Fitting a minibinder to a helix-turn-helix protein

How does a small protein cover a surface where oily side chains lie among charges and exposed backbone? That is the problem posed by this site on a helix-turn-helix domain-containing protein from Bacillota. Nonpolar groups need cover, while polar groups need partners to replace the water they lose.

The target, possibly one domain of the full protein: MNKDYMYFYTKVSGANISPTARSVYRALLQYANRKTWSCFPSVNTLSRDTGLSSRTIRRSLQVLEKEELILRIHRTRENNGNTSNMYFLN

The starting binder, with 90 residues and three helices: MSKEEIKEFNRGVIKASAGNLAMIIKILNESSPKELSKKNRRKLIRLAKKVIKRIRKSYGKVLDDEEVSDKKLKKLLKKELKKAFKELEQ

Predicted complex (target, then binder):
Amino acid sequence: MNKDYMYFYTKVSGANISPTARSVYRALLQYANRKTWSCFPSVNTLSRDTGLSSRTIRRSLQVLEKEELILRIHRTRENNGNTSNMYFLN
Amino acid sequence: MSKEEIKEFNRGVIKASAGNLAMIIKILNESSPKELSKKNRRKLIRLAKKVIKRIRKSYGKVLDDEEVSDKKLKKLLKKELKKAFKELEQ
Repeated sequence: MNKDYMYFYTKVSGANISPTARSVYRALLQYANRKTWSCFPSVNTLSRDTGLSSRTIRRSLQVLEKEELILRIHRTRENNGNTSNMYFLN
Repeated sequence: MSKEEIKEFNRGVIKASAGNLAMIIKILNESSPKELSKKNRRKLIRLAKKVIKRIRKSYGKVLDDEEVSDKKLKKLLKKELKKAFKELEQ
């Protein structure tokens, strides 16, 4: 197991958040680039992988953001103009 | 955890955090105002500050130095960020 990964895993395990929000963080961690610890899975992707509804995913992301466990930013790609959410694990 | 295990854990934290910070810097340098709003730039800068604090704390653990100075941190971080940027090329 990667020592870098253990930092984030340990941090979320100790956080005072619901099991639902914790599972969403762990899903983000699975998608995270192992060099940057950032990712951009869609809500639909997170919903599929966790078995949680899209509404629950969005609520969980708000909780994670409020608790400063993630940073969410919006980016528009220059080459095709698409806007996406990018997440940094903190 | 043994003393060596604590140091190895913190070397992992430093590596992960440097990769995180390198990506933040890349986005801030490479994104036009159309691609990344002023609000999202402020969020990234705030995260970068938190990540730098985390790196200082972890260097304290690795070096057995309770108070890593700004000068020492700048030198150590410059070296670690160079590695992180090199890894982003891959």

Every structure and binding outcome here is a computer prediction, not a measurement. Each variant is made from the best design so far, the parent, and compared with it. Replaced residues are always the binder's, and the residues they touch are the target's.

A16 in helix 1 rests against the target's D4, F8 and W37, and L44 in helix 2 against L71, I73 and F88. Would A16S with L44M make binding worse or better? Far worse, by prediction. No reliable bound arrangement emerges. A polar serine or a more flexible methionine may disturb these largely nonpolar patches, but their effects cannot be separated.

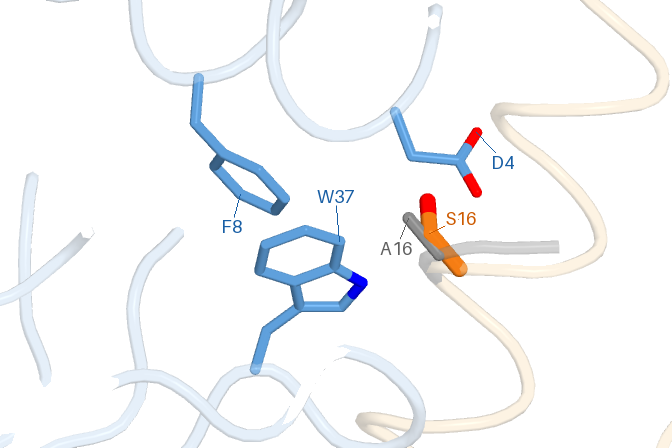
A16S beside D4, F8 and W37, with the old side chain gray, the new one orange and target residues blue. Here and below, any dashes link polar atoms that lie close in one sampled model; the discussion ignores those that don't recur across predictions.

L47 in helix 2 touches L71, F88 and N90. What happens to binding in the L47F variant? It likely goes up, and this becomes the parent. The ring keeps the same neighbors and probably fills the space among them more fully. Elsewhere, the binder's E87 settles against K35, and its K15 leaves D4.

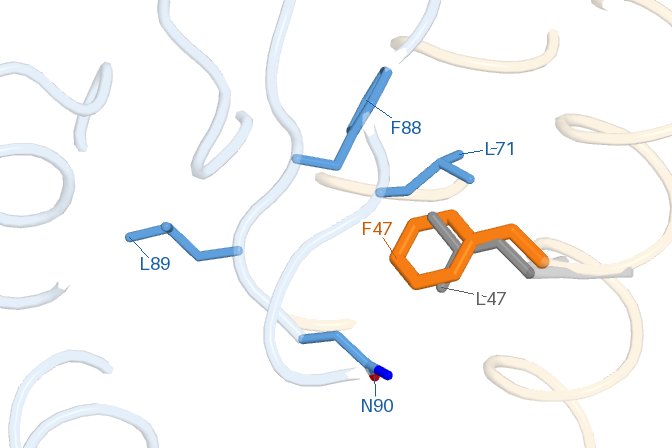
L47F with the target's L71, F88, L89 and N90.

Loop residue L36 grazes I73, H74 and R75, while K50 in helix 2 forms a salt bridge with E68. Is binding gained or reduced with L36G and K50L? Reduced, in the prediction. L50 touches E68 without pairing charges, and the binder's E35 loses both its backbone hydrogen bond with T76 and its contact with E78. Glycine may loosen the loop, though it is not tested alone.

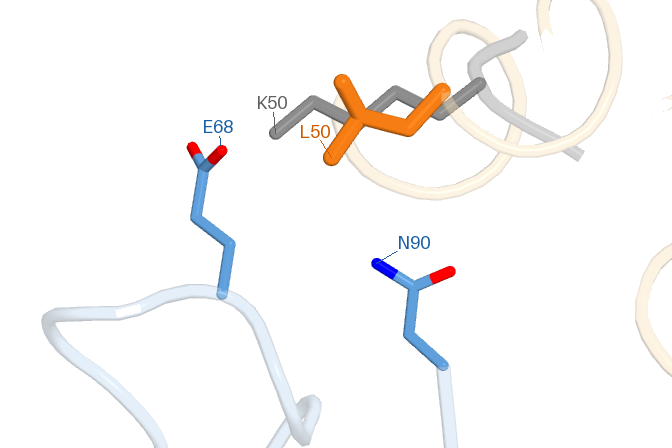
K50L with the target's E68 and N90.

M23 in helix 1 lies against T36, M86 and F88. N40 in helix 2 touches I73 and hydrogen-bonds to the H74 backbone, and L88 in helix 3 meets T36. Is binding lost with M23E, N40D and L88M? No, a gain is predicted, and all three pass into the parent. Each keeps its predecessor's contacts, while the binder's A16 slips off W37, so the contacts do not explain the gain.

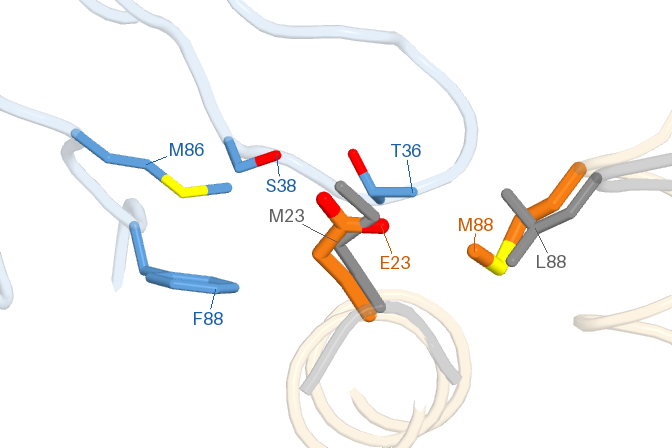
M23E and L88M with the target's T36, S38, M86 and F88.

K61 in helix 2 and K74 in helix 3 have no lasting contact with the target. After K61V and K74L, does binding go down? No, it is expected to stay about level, and the parent is kept. Neither new side chain engages the target, although the binder's F9 picks up a contact with T10.

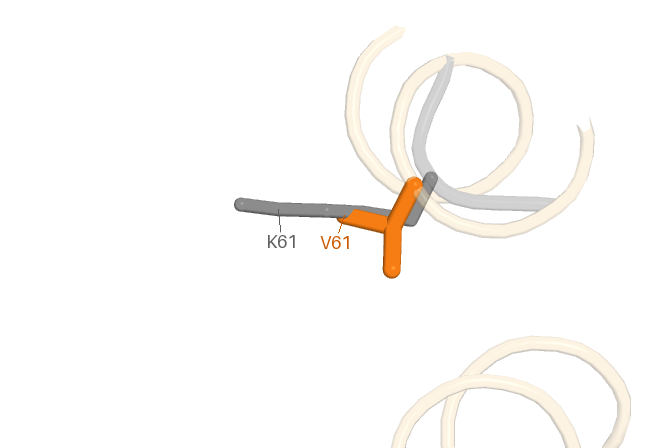
K61V, with no target residue near enough to draw.

I6 in helix 1 also lacks a regular partner. If you tried I6M, what would you anticipate? Essentially no change is predicted, so the parent stays. Methionine finds no partner either, which probably explains the indifference.

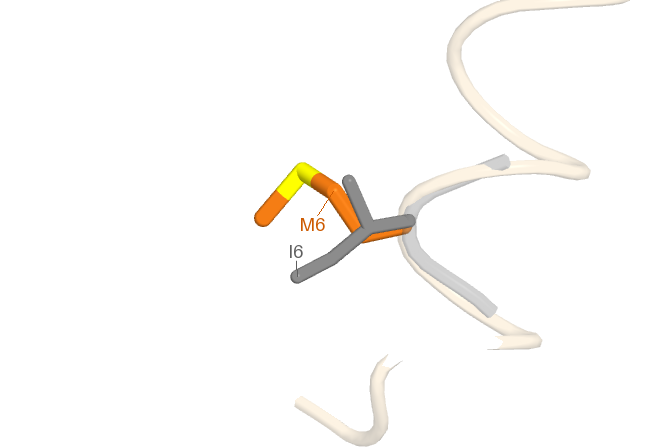
I6M, with no target residue close enough to show.

N20 in helix 1 hydrogen-bonds to the T36 backbone, while R56 in helix 2 holds nothing on the target. Would N20S with R56K make binding worse or better? Better, as modelled, and both join the parent. S20 keeps the hydrogen bond and also touches F88, while K56 remains free. The binder's A16 regains W37, its I27 reaches R75 and its E35 leans on T76, though its E87 no longer lies against K35. The shorter serine may let the surfaces settle closer, but K56 could also contribute.

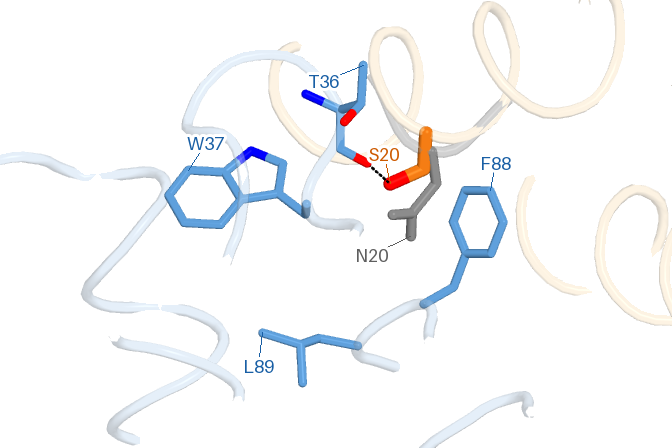
N20S with the target's T36, W37, F88 and L89.

K83 in helix 3 makes no sustained target contact. What happens to binding in the K83E variant? It likely stays put, and so does the parent. The glutamate is equally unengaged, so the reversed charge is presumably too remote to matter.

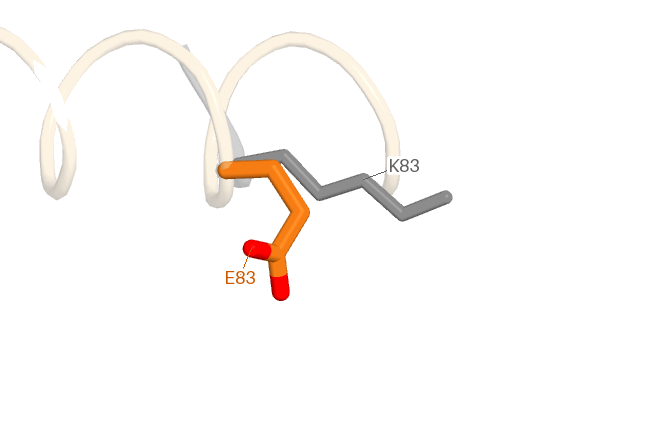
K83E, with no target residue within drawing range.

A16 sits against D4, F8 and W37, and E23 against T36, M86 and F88. Loop residue E35 shares a backbone hydrogen bond with T76 and touches both it and the like-charged E78. Is binding gained or reduced with A16G, E23L and E35R? Predicted binding is reduced. R35 keeps the backbone bond and forms a salt bridge with E78, and L23 keeps its neighbors. However, G16 only skims the target, and the binder's S32 loses its hydrogen bond to E78. Losing alanine's methyl group and its support for the helix may outweigh the new charge pair.

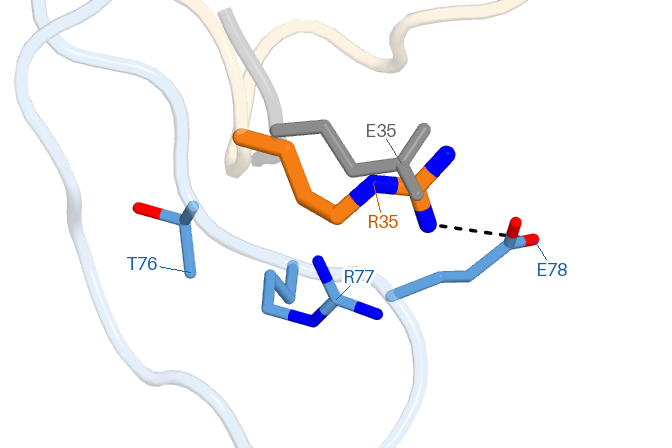
E35R with the target's T76, R77 and E78.

K43 in helix 2 pairs with E65, touches L71 and hydrogen-bonds to the R72 backbone. F47 covers L71, F88 and N90, and the backbone of E87 in helix 3 bonds to K35. Is binding lost with K43R, F47I and E87K? Yes, it is predicted to decline sharply, leaving no trustworthy complex to inspect. Removing the ring that helped earlier is a plausible cause, but the other replacements may share the blame.

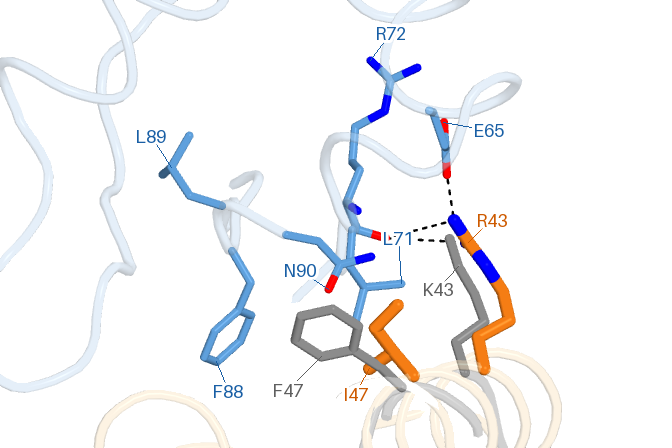
K43R and F47I with the target's E65, L71, R72, F88 and N90.

F9 in helix 1 leans on Y7, L36 brushes I73 and H74, and E87 holds K35 through its backbone. After F9Q, L36M and E87R, does binding go down? No, computed binding stays about level, and the parent is unchanged. M36 and R87 keep the old contacts, but Q9 lets go of Y7. The binder also loses the S32 bond to E78 and the packing of E35 against T76 and L44 against L71. The contacts do not reveal why this costs so little.

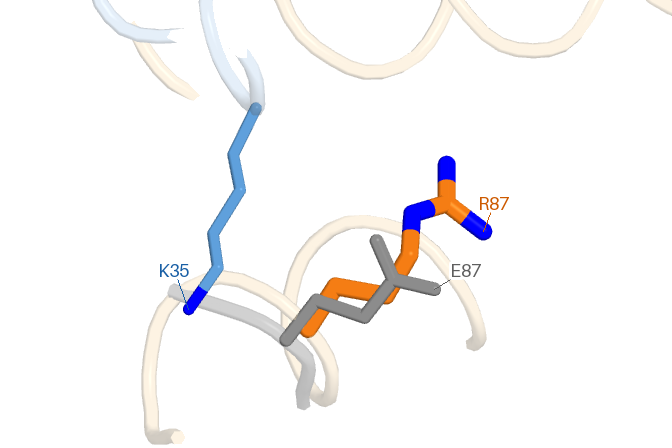
E87R with the target's K35.

G19 in helix 1 just reaches K35 and T36, and E23 lies across T36, M86 and F88. What would you anticipate from G19Q with E23D? The prediction is a decline. Q19 touches K35 and W37 and hydrogen-bonds to W37 and the R34 backbone, while D23 bonds to S38 but gives up M86. The new hydrogen bonds may not repay the cost of taking polar groups out of water and shortening the side chain at 23.

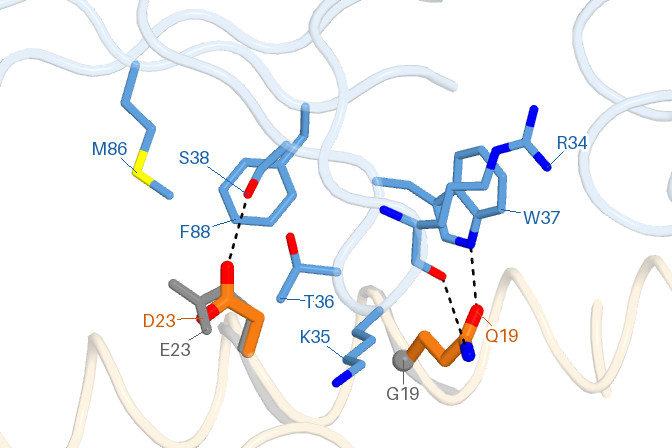
E23D and G19Q with the target's R34, K35, T36, W37, S38, M86 and F88.

In the parent, F9 still rests on Y7. Would F9V make binding worse or better? Neither, by prediction, and it is not carried forward. V9 only grazes K3, and the binder's A16 loses D4. Together with the glutamine variant, this suggests that the ring at 9 is dispensable.

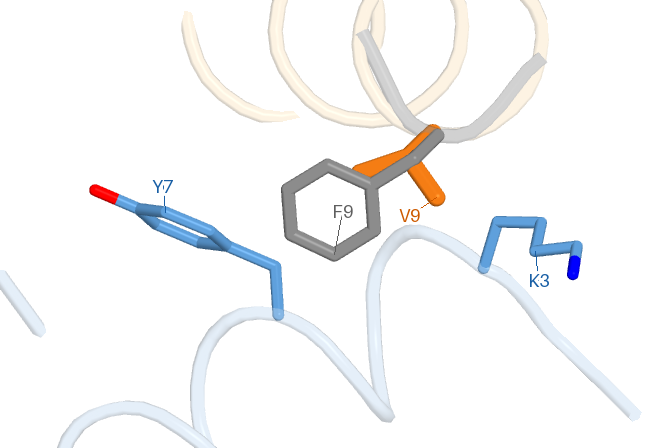
F9V with the target's K3 and Y7.

L44 nestles among L71, I73 and F88. R54 in helix 2 lies against Y7 and hydrogen-bonds to Y7 and N90, near the like-charged K11. What happens to binding with L44F and R54L? It likely falls steeply. F44 keeps the same neighbors and the binder's K43 gains I73, but L54 loses hold of the target. The missing arginine bonds, crowding by the ring, or both could be responsible.

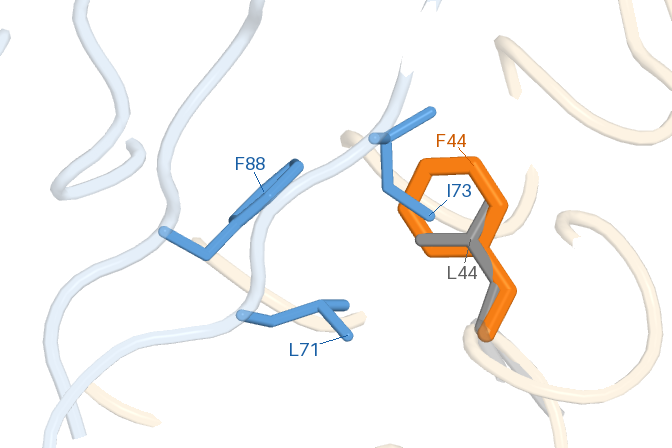
L44F with the target's L71, I73 and F88.

E87 hydrogen-bonds to K35. Is binding gained or reduced with E87D? Neither; modelled binding is about the same, and the parent stands. D87 keeps the bond, as R87 did, presumably because it comes from the backbone.

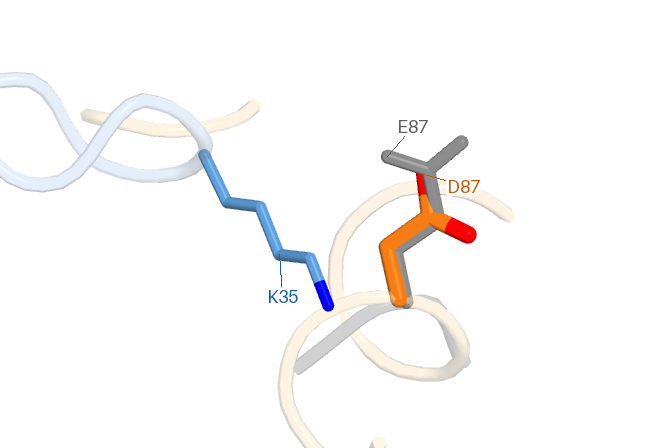
E87D with the target's K35.

K50 pairs its charge with E68. Is binding lost with K50N? No, it is expected to be preserved, and the parent remains. N50 has no stable contact, so the salt bridge seems to add little. That makes glycine the likelier culprit in the earlier L36G and K50L variant.

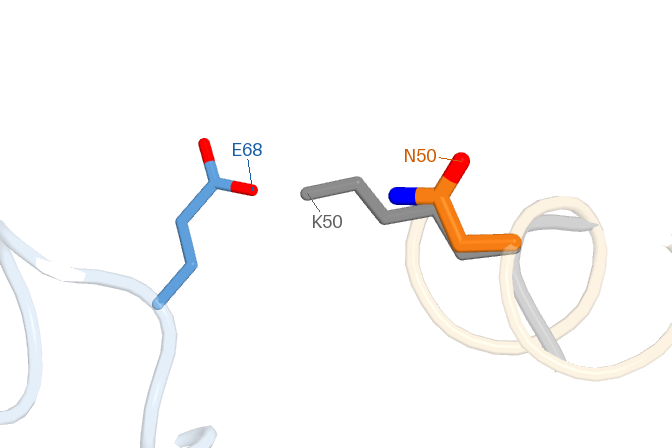
K50N with the target's E68.

E8 in helix 1 lightly touches K3, G19 skims K35 and T36, and L36 brushes I73 and H74. After E8Q, G19Y and L36Y, does binding go down? Yes, the predicted drop is large. Q8 changes little, Y19 meets K35, and Y36 lies on I73, H74 and R75. The binder's E35 gains a salt bridge with R75 but no longer leans on T76, its I27 leaves R75, and its S32 loses E78. The bulky rings may displace better contacts than they create.

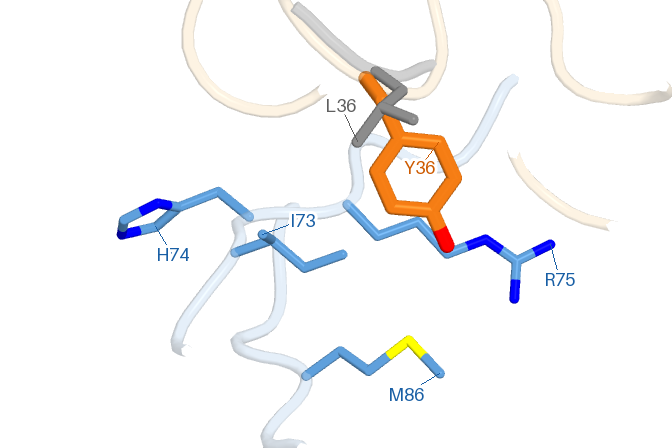
L36Y with the target's I73, H74, R75 and M86.

The best design carries N20S, M23E, N40D, L47F, R56K and L88M. It is predicted to bind far better than the start, and its interface is modelled with confidence.

Its sequence: MSKEEIKEFNRGVIKASAGSLAEIIKILNESSPKELSKKDRRKLIRFAKKVIKRIKKSYGKVLDDEEVSDKKLKKLLKKELKKAFKEMEQ

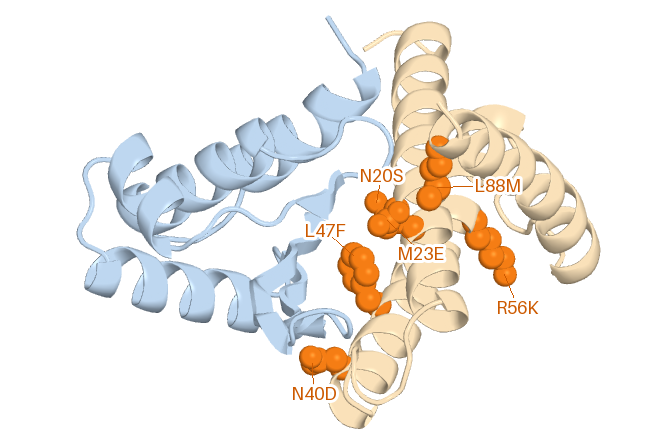
The final complex, with the target pale blue, the binder pale orange and side chains that differ from the start as orange spheres.

The predictions favor a binder that covers the target's L71, I73, M86 and F88 with nonpolar side chains: I24, I27, L44 and an aromatic ring at 47, the only replacement to help on its own. They also favor small residues where helix 1 meets the target, namely A16, G19 and S20. E23, D40 and M88 are favored as a group. Around this core, the binder's S20, E35, D40 and K43 hydrogen-bond to the target's backbone, K43 pairs with E65, and R54 bonds to Y7 and N90.

Binder positions 6, 9, 50, 61, 74, 83 and 87 each tolerate some change. The predictions disfavor variants with glycine or serine at 16, large side chains at 19, glycine or tyrosine at 36, or replacements of E23, K43, L44, F47 or R54, although each of these comes bundled with other changes. An extra salt bridge or hydrogen bond is no assurance of better predicted binding when existing packing is lost along the way.